User: Let's go through one designed binder, replacement by replacement. The target is NADPH-dependent 7-cyano-7-deazaguanine reductase from Deltaproteobacteria, and the chain shown may be one domain of it.
Target sequence: MANDLPEKHGTKLIAEAKLEPIEFKYQDPPSLIYFTCPEGTSLCPRSGFPDFWTAHIWYVPQKYLVELKSLKIYINKFRNESHYHEELAHLILRDLVEVLRPHYLKIVMDYTRRGNIQTDVIVERFEPSYQGPRAPEWKVRYDFR
The binder is a 64-residue miniprotein.
Starting design: QDYDDDKDYDIKIIEFQEGNKYYYAILVYQNGKEILKFMFPADDDGLEKLNKLYDLVVEWIEKQ

The two are predicted to dock like this:
């Protein structure tokens, strides 16, 4: 056994948590799927304190749906990781694209307000020729009804 | 009615695609009105530039 593996097997599993695909059989008509993951937390590299966020995820599946228990575990792993606001959305987007290869994906990281500043990070991925359903435009707080 | 609300800021950090290339933008709103916009390529240094620019925007806001 390699001695560089953590003795805490549960800790290793959390650190290596992976998104799991599920085969999707019904692609016609295309479906826009929307999740919220409201219990997100990660460490701020600038201050060392926790950030709190909701991840909003829209996707149009091709061959795969994301398995929801794996998504929950995957999101929870960030509680022990340091990530800049602007980077975490890109990481989640790339991990989801790699596993699901969707026709369309949009992620909004909606960070809990700190003082008088609200920060949202918005990432979107699709082929230039994509003409299917899309997530709505993400509006600032004052634009919501 | 609440003038303290007039100093609330929203920062949108956006990665978007134009053709085959990706770009970063930072949009800054004060009370829903866009007041600053920065845009640049998502090249090798792009994420580092984004991190630094976000910090500068936050510092600027904190001095208002």
């Amino acid at each position: 056994m390699a001695n560089d593996l953590p003795e805490k097997h549960g800790t290793k599993l959390i650190a290596e948590a992976k998104l799991e695909p599920i085969e999707f059989k019904y692609q016609d008509p295309p479906s826009l799927i929307y999740f919220t993951c409201p219990e997100g937390t990660s460490l701020c590299p600038r201050s060392g304190f926790p950030d709190f966020w909701t991840a909003h995820i829209w996707y149009v599946p091709q061959k795969y749906l994301v398995e929801l228990k794996s998504l929950k575990i995957y999101i929870n792993k960030f509680r022990n990781e340091s990530h800049y606001h602007e980077e975490l959305a890109h990481l989640i987007l790339r991990d989801l694209v790699e596993v699901l290869r969707p026709h369309y994906l949009k992620i909004v990281m909606d960070y809990t307000r700190r003082g008088n500043i609200q920060t949202d990070v918005i990432v979107e991925r699709f082929e230039p020729s994509y003409q299917g359903p899309r997530a709505p435009e993400w509006k600032v707080r004052y634009d919501f009804r | 009615q609440d003038y303290d609300d007039d100093k609330d800021y929203d920062i949108k950090i956006i990665e978007f695609q134009e053709g085959n290339k990706y770009y970063y933008a930072i949009l800054v709103y004060q009370n829903g009105k866009e007041i600053l916009k920065f845009m640049f390529p998502a090249d090798d240094d792009g994420l580092e530039k984004l991190n630094k620019l976000y910090d500068l925007v936050v510092e600027w806001i904190e001095k208002q």
How does it sit on the target?

Model: The binder's first strand lies along the target strand that runs from Ile117 to Phe126, and the two backbones hydrogen-bond to each other. Binder Ile11 packs on target Ile117, Ile13 on Glu86 and Val121, and Ile14 on Ile122. Binder Glu15 reaches His90 and Arg125. The binder's helix covers a neighboring patch: Leu50 rests on Glu86, Asn51 hydrogen-bonds to Glu87, Tyr54 meets Thr119, and Asp55 forms a salt bridge with Arg46. Structures and outcomes alike are computed, by a model that scores predicted interfaces. Nothing here is measured, so whether any version really binds is unknown.

User: The first trial is I11M, in the middle of that binder strand. What happens?

Model: Ile11 packs on target Ile117, while its backbone pairs with Gln118 and Asp120. The replacement is predicted to destabilize the complex, so the starting design remains the current lead. Met11 keeps all of those contacts, but binder Tyr54 loses its hydrogen bond and packing with Thr119. A likely reason is that methionine's longer, more flexible side chain fills this spot less neatly than isoleucine.

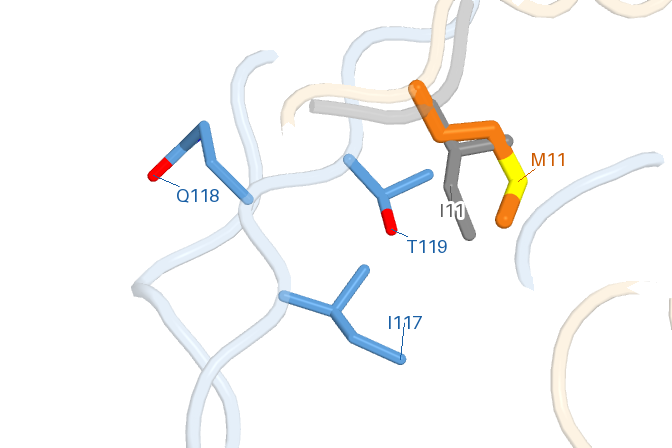
Close-up of I11M, with the old side chain in gray, the new one in orange, and target residues Ile117, Gln118 and Thr119 in blue. Throughout, dashed lines are the polar contacts of just the one model drawn; only those that persist from model to model count as bonds in the text.

User: And I11E, at the same position?

Model: The starting point is again Ile11, greasy and set against Ile117. By the model, the glutamate version is far less likely to bind, and it is dropped. The prediction doesn't settle on a reliable placement for Glu11, so there are no new contacts to read. The probable cause is a negative charge put where a hydrophobic side chain had met another.

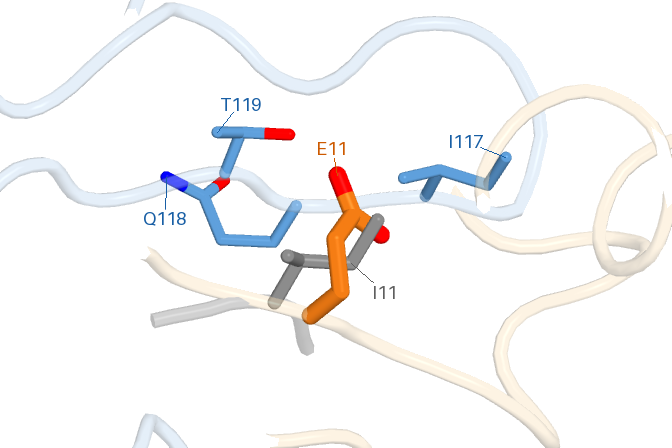
Close-up of I11E, laid onto the earlier design's pose, with target residues Ile117, Gln118 and Thr119.

User: Next is E18L, near the end of the same strand. What does Glu18 do beforehand?

Model: It has no lasting contact with the target. The predicted effect of the replacement is close to neutral, and the current lead stays as it is. Leu18 finds no steady partner either. Elsewhere, binder Asp8 gains a salt bridge with Arg145, while Gln17 loses its hydrogen bond to the backbone of Phe126. A side chain that doesn't touch the target probably has little direct say in binding.

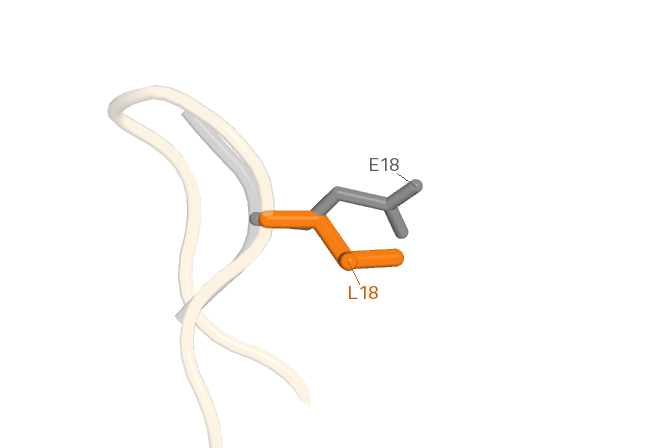
Close-up of E18L, where no target residue is close enough to be drawn.

User: Now the helix: N51H.

Model: Asn51 hydrogen-bonds to target Glu87. Replacing it is computed to be favorable, and the histidine version becomes the current lead. His51 packs on Tyr84 and Glu86 and hydrogen-bonds to Glu86. Binder Lys12 also gains packing on Lys139, while Leu47 gives up its contact with Glu87. Histidine likely suits this patch because its ring can lie against a tyrosine and its polar nitrogens can engage an acid.

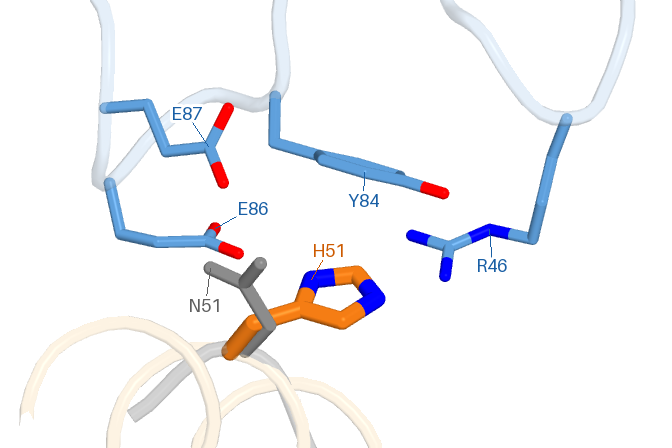
Close-up of N51H, with target residues Arg46, Tyr84, Glu86 and Glu87.

User: The next trial changes two places at once, Y9L on the strand and D55W on the helix.

Model: Tyr9 pairs through its backbone with Asn116 and Gln118, and Asp55 holds its salt bridge with Arg46. Together, the replacements have a negative predicted effect, and neither is kept. Yet the contacts look plentiful: Leu9 keeps the backbone pairing and adds a backbone hydrogen bond to Arg113, while Trp55 packs on Arg46, Tyr84 and His85 and hydrogen-bonds to Glu86. The lost salt bridge may matter, but the contacts don't settle it, and the pair can't be split into separate effects.

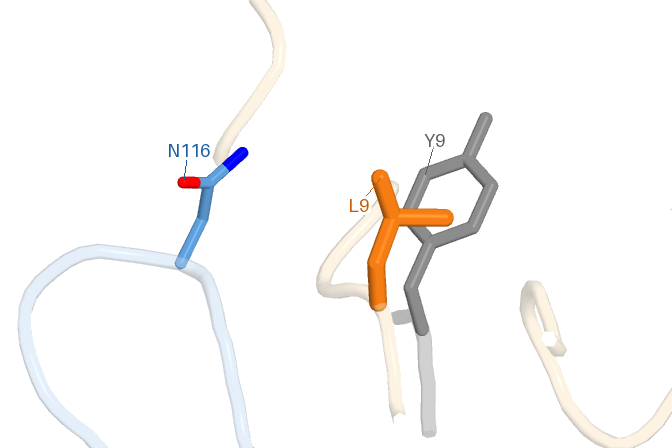
Close-up of Y9L, with target residue Asn116.

User: What about E15Y, further along the strand?

Model: Glu15 has polar partners, a hydrogen bond to His90 and a salt bridge with Arg125, along with packing on Val123. Even so, the model sees almost no difference in expected binding, and the current lead stands. Tyr15 packs on His90, Leu93 and Val123, and its backbone pairs with Ile122 and Glu124. Binder Tyr22 loses its packing on Arg125. It seems that aromatic packing makes up for the lost charge pairing.

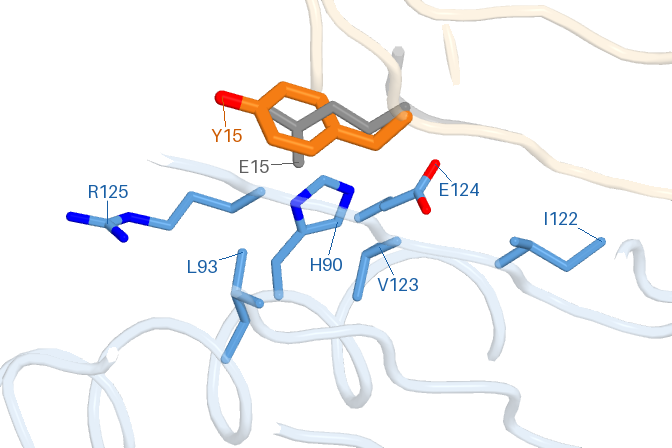
Close-up of E15Y, with target residues His90, Leu93, Ile122, Val123, Glu124 and Arg125.

User: Then E15L, which takes away both the charge and the ring?

Model: The same Glu15 contacts are at stake: His90, Val123 and Arg125. This replacement is also computed to be about neutral, and it isn't carried forward. Leu15 packs on Val123 and keeps the backbone pairing, now with Ile122 and Glu124. Binder Tyr24 picks up a hydrogen bond to His90, and Lys12 loses Lys139. The site borders both greasy and polar target residues, which may be why such different side chains come out level.

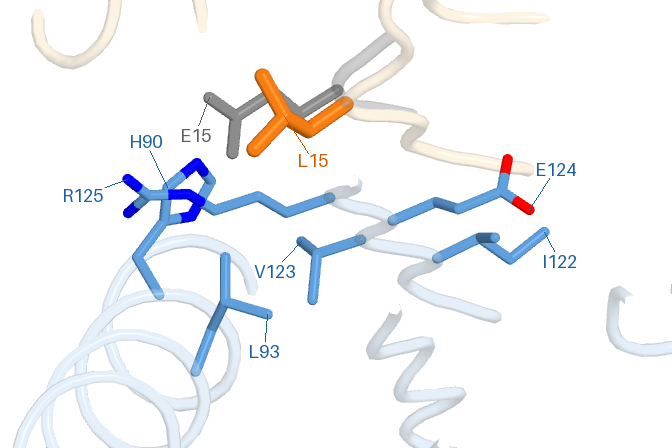
Close-up of E15L, with target residues His90, Leu93, Ile122, Val123, Glu124 and Arg125.

User: Another double: Y9D on the strand with L50Q on the helix.

Model: Tyr9 contributes backbone pairing with Asn116 and Gln118, and Leu50 packs on Glu86. With both replaced, the complex is predicted to be strongly destabilized, and the current lead doesn't change. Neither Asp9 nor Gln50 gets a dependable placement. Both replacements swap a large, partly or wholly hydrophobic side chain for a more polar one, which may be the trouble, but the trial can't say which of them does the harm.

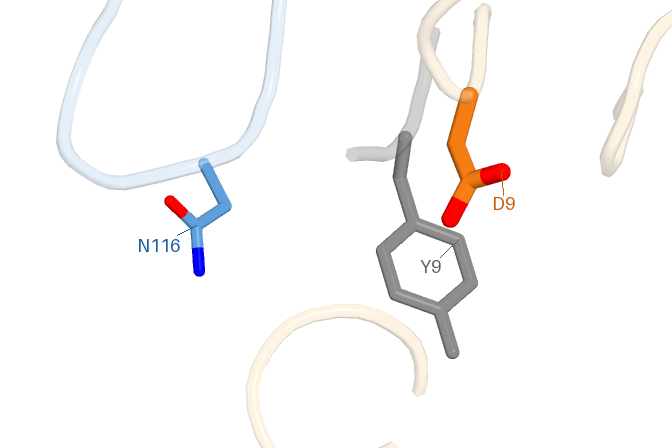
Close-up of Y9D, with target residue Asn116.

User: D10E keeps the charge and only lengthens the side chain. Does that matter?

Model: Asp10, on the strand, packs on Gln118 and Val140. The predicted effect is negligible, so aspartate stays. Glu10 still packs on Gln118 but no longer on Val140, and binder Lys12 loses its contact with Lys139. The two acids are so alike in chemistry that a near tie is unsurprising.

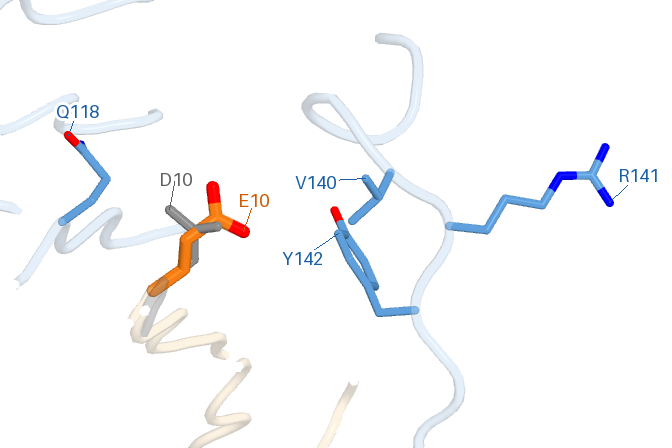
Close-up of D10E, with target residues Gln118, Val140, Arg141 and Tyr142.

User: On the second strand, Y29M?

Model: Tyr29 packs on target Val140. Methionine there leaves the modelled binding about where it was, and it isn't adopted. Met29 still covers Val140. Binder Ile13 gains packing on Thr119 and Val58 on Ile117, while Lys12 loses Lys139. Valine probably needs only a sizeable nonpolar surface against it, which either side chain can offer.

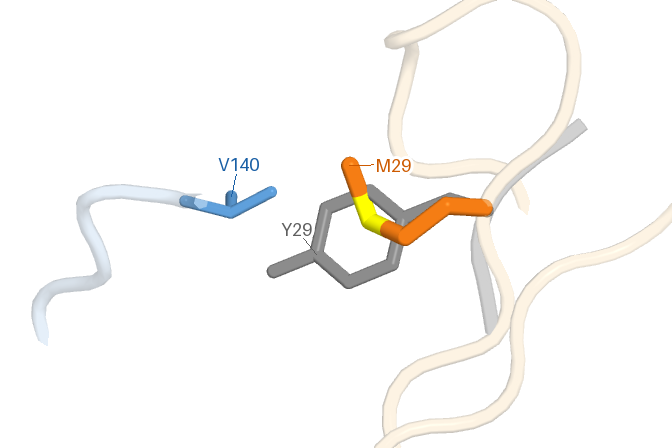
Close-up of Y29M, with target residue Val140.

User: And Y22F, also on the second strand, which removes just a hydroxyl?

Model: In the current lead, Tyr22 packs on Arg125. Phenylalanine is predicted neither to stabilize nor to destabilize the complex noticeably, and tyrosine is retained. Phe22 packs on Arg125 just as before, and binder Ile11 and Ile13 both gain packing on Thr119. The ring is likely what counts here, since the hydroxyl can go without a clear cost.

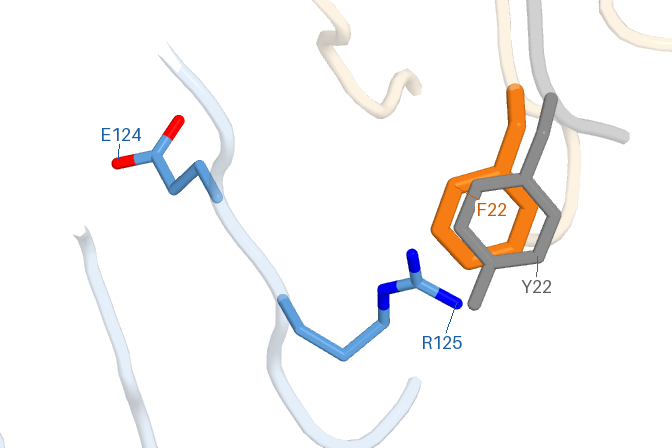
Close-up of Y22F, with target residues Glu124 and Arg125.

User: Next, two neighbors on the first strand change together: Y9W and D10T.

Model: Tyr9 pairs by backbone with Asn116 and Gln118, and Asp10 packs on Gln118 and Val140. The double replacement is more likely to bind, by the model, and becomes the current lead. Trp9 keeps the pairing and adds packing on Ile117, while Thr10 holds both of its predecessor's contacts. Binder Asn31 gains Tyr142, and Lys12 loses Lys139. Tryptophan's broad ring against isoleucine is a plausible source of the gain, but the credit belongs to the pair.

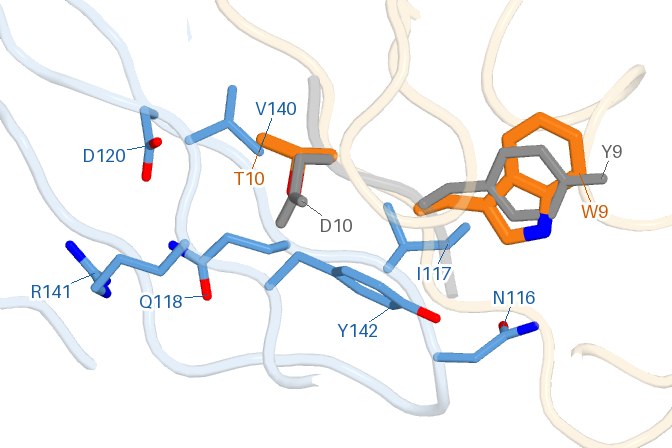
Close-up of D10T and Y9W, with target residues Asn116, Ile117, Gln118, Asp120, Val140, Arg141 and Tyr142.

User: K12H comes next, two residues further along.

Model: Lys12 packs on Ile122 and Val140, and its side chain hydrogen-bonds to the backbone of Trp138. Histidine is predicted to stabilize the complex, so the current lead now carries it. His12 gives up the Trp138 bond, keeps Ile122 and Val140, and both packs on and hydrogen-bonds to Asp120. A compact ring that is also polar seems to suit a spot with an acid beside two greasy residues.

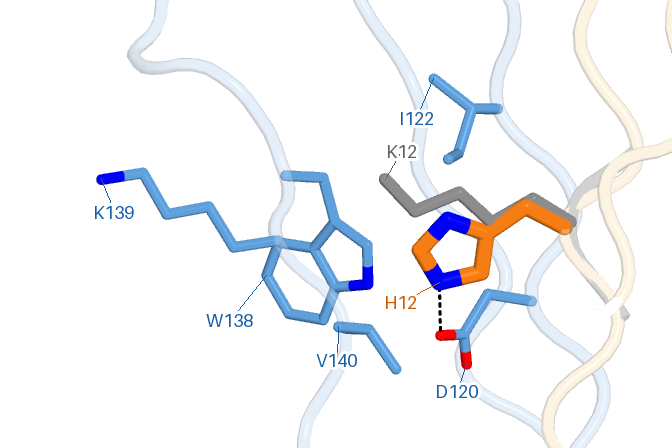
Close-up of K12H, with target residues Asp120, Ile122, Trp138, Lys139 and Val140.

User: Would arginine do there? The trial is H12R, with K63S on the helix.

Model: His12 has the contacts just described, and Lys63 has no steady one. The pair is computed to be unfavorable, and the current lead keeps His12 and Lys63. On paper Arg12 looks well placed, with a salt bridge to Asp120, a hydrogen bond to the backbone of Trp138, and packing on Asp120, Ile122 and Trp138. Ser63 still touches nothing steadily. The contacts don't explain the loss, and the two replacements aren't separated.

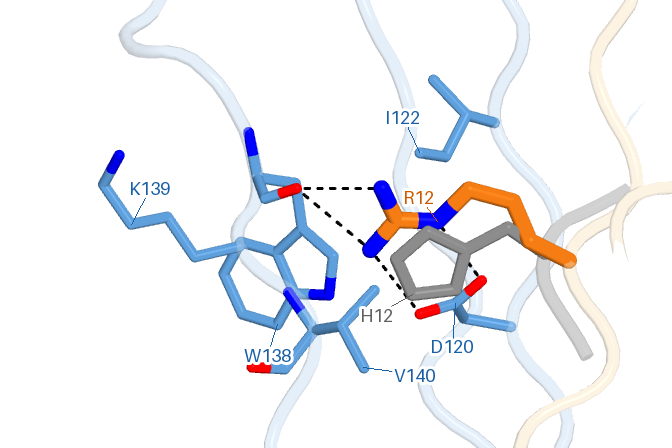
Close-up of H12R, with target residues Asp120, Ile122, Trp138, Lys139 and Val140.

User: E15Y returns, now on this newer background and paired with N20R in a loop.

Model: Glu15 again engages His90, Val123 and Arg125, and Asn20 only grazes Pro128. The predicted effect is about nil, and neither replacement is taken up. Tyr15 packs on His90, Leu93 and Val123, and Arg20 grazes Pro128 as asparagine did. Binder Tyr22 loses Arg125, and Leu47 loses His90. As before, aromatic packing appears to stand in for the charge pairing.

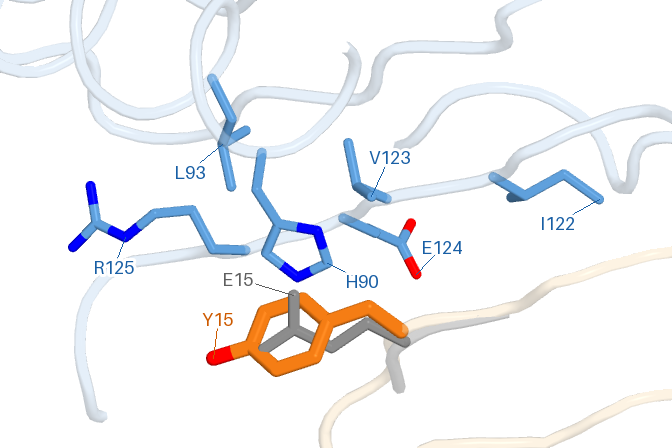
Close-up of E15Y, with target residues His90, Leu93, Ile122, Val123, Glu124 and Arg125.

User: Back to the second strand for Y29F.

Model: Tyr29 packs on Val140, as it does from the start. The model gives phenylalanine no clear advantage or penalty, and the current lead is unchanged. Phe29 makes the same contact. This fits the methionine result: bulk against the valine seems to be enough.

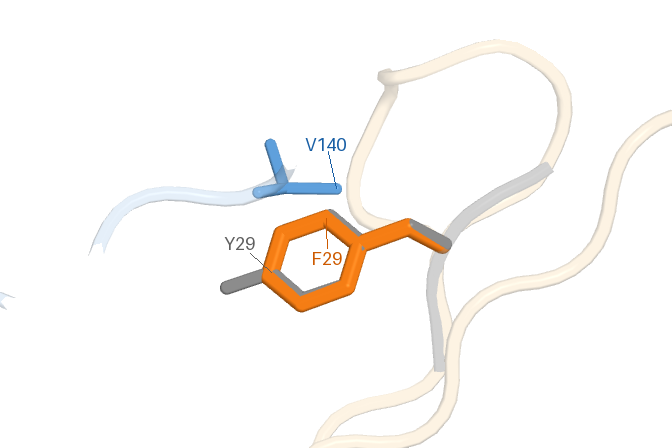
Close-up of Y29F, with target residue Val140.

User: And E15Y by itself on this background?

Model: Glu15's hydrogen bond to His90 and salt bridge with Arg125 are given up once more. Alone, too, the replacement is computed to be neither favorable nor unfavorable to any real degree, so glutamate stays. Tyr15 finds His90, Leu93 and Val123 again, and Tyr22 lets go of Arg125. The trade between charge and packing looks even on both backgrounds.

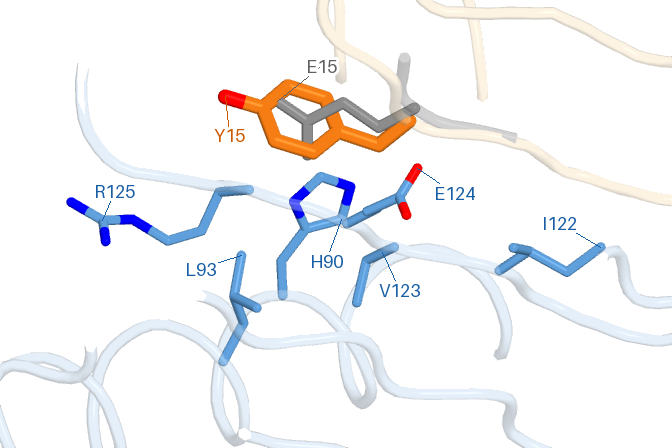
Close-up of E15Y on the newer background, with target residues His90, Leu93, Ile122, Val123, Glu124 and Arg125.

User: Then N20R by itself?

Model: Asn20 sits in the loop between the strands, with only a glancing contact to Pro128. Expected binding hardly moves, and asparagine remains. Arg20 makes the same slight contact. A side chain this loosely engaged probably has little to gain or lose.

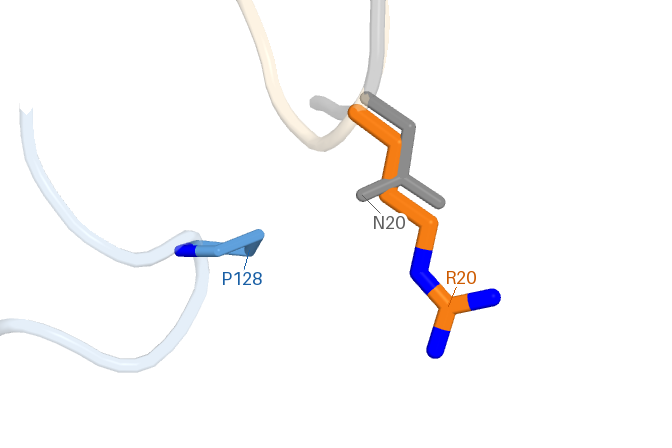
Close-up of N20R, with target residue Pro128.

User: What about E62P, near the end of the helix?

Model: Glu62 has no steady contact with the target. Still, proline there makes the design less likely to bind, by the model, and it is rejected. Pro62 does no more than brush Asn116. The likely reason lies within the binder: proline fits poorly inside a helix, and neighboring Ile61 packs on Ile117.

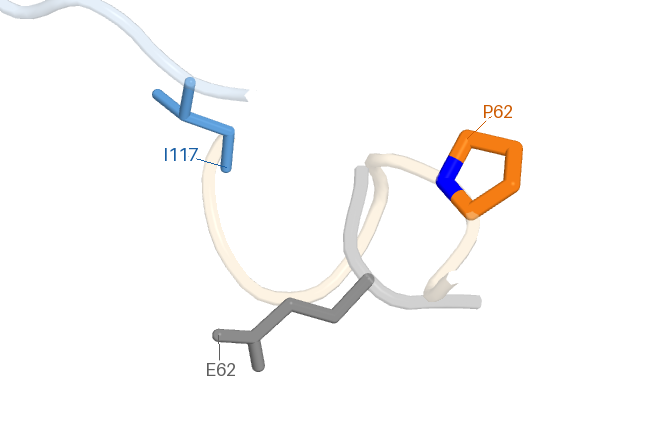
Close-up of E62P, with target residue Ile117.

User: So which design stands at the end?

Model: The one reached with K12H, which also carries N51H, Y9W and D10T. By the model it is far more likely to bind than the starting design.
Final design: QDYDDDKDWTIHIIEFQEGNKYYYAILVYQNGKEILKFMFPADDDGLEKLHKLYDLVVEWIEKQ

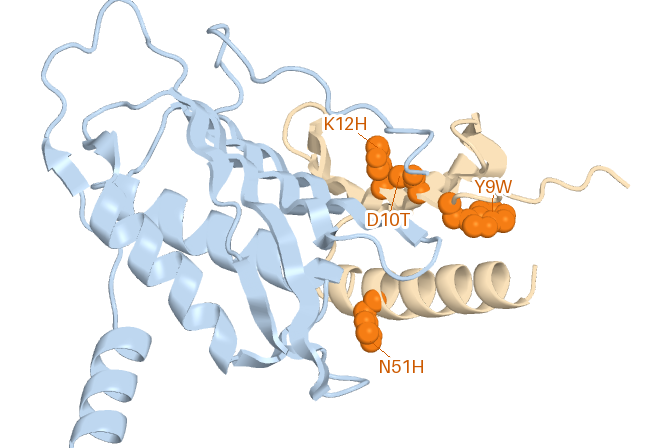
The whole final complex, with the target in pale blue, the binder in pale orange, and the side chains that differ from the start as orange spheres.

User: What does this target want from a binder, then?

Model: The predictions favor a strand that pairs with the target's Ile117 to Phe126 edge, backed by a helix over Tyr84 to His90. At position 11 they favor isoleucine against Ile117: methionine costs something, and a charge costs far more. Position 12 favors histidine over lysine beside Asp120. Arginine did worse, though only in company with K63S. On the helix, histidine at 51 is favored over asparagine, near Tyr84 and Glu86.

Position 9 looks best with tryptophan, but that rests on a pair with Thr10. Leucine and aspartate at 9 appeared only in losing pairs, so the blame is shared with the changes at 55 and 50. Keeping Asp55 and Leu50 is the cautious choice.

Other sites are forgiving. Position 15 accepts glutamate, tyrosine or leucine, position 22 accepts tyrosine or phenylalanine, and position 29 needs only nonpolar bulk over Val140. Positions 18 and 20 hardly matter in the replacements seen. What to avoid is a charge facing Ile117 from position 11, and a proline in the helix at 62, even where the side chain touches nothing. A longer list of contacts is no guarantee either, as Trp55 and Arg12 both show.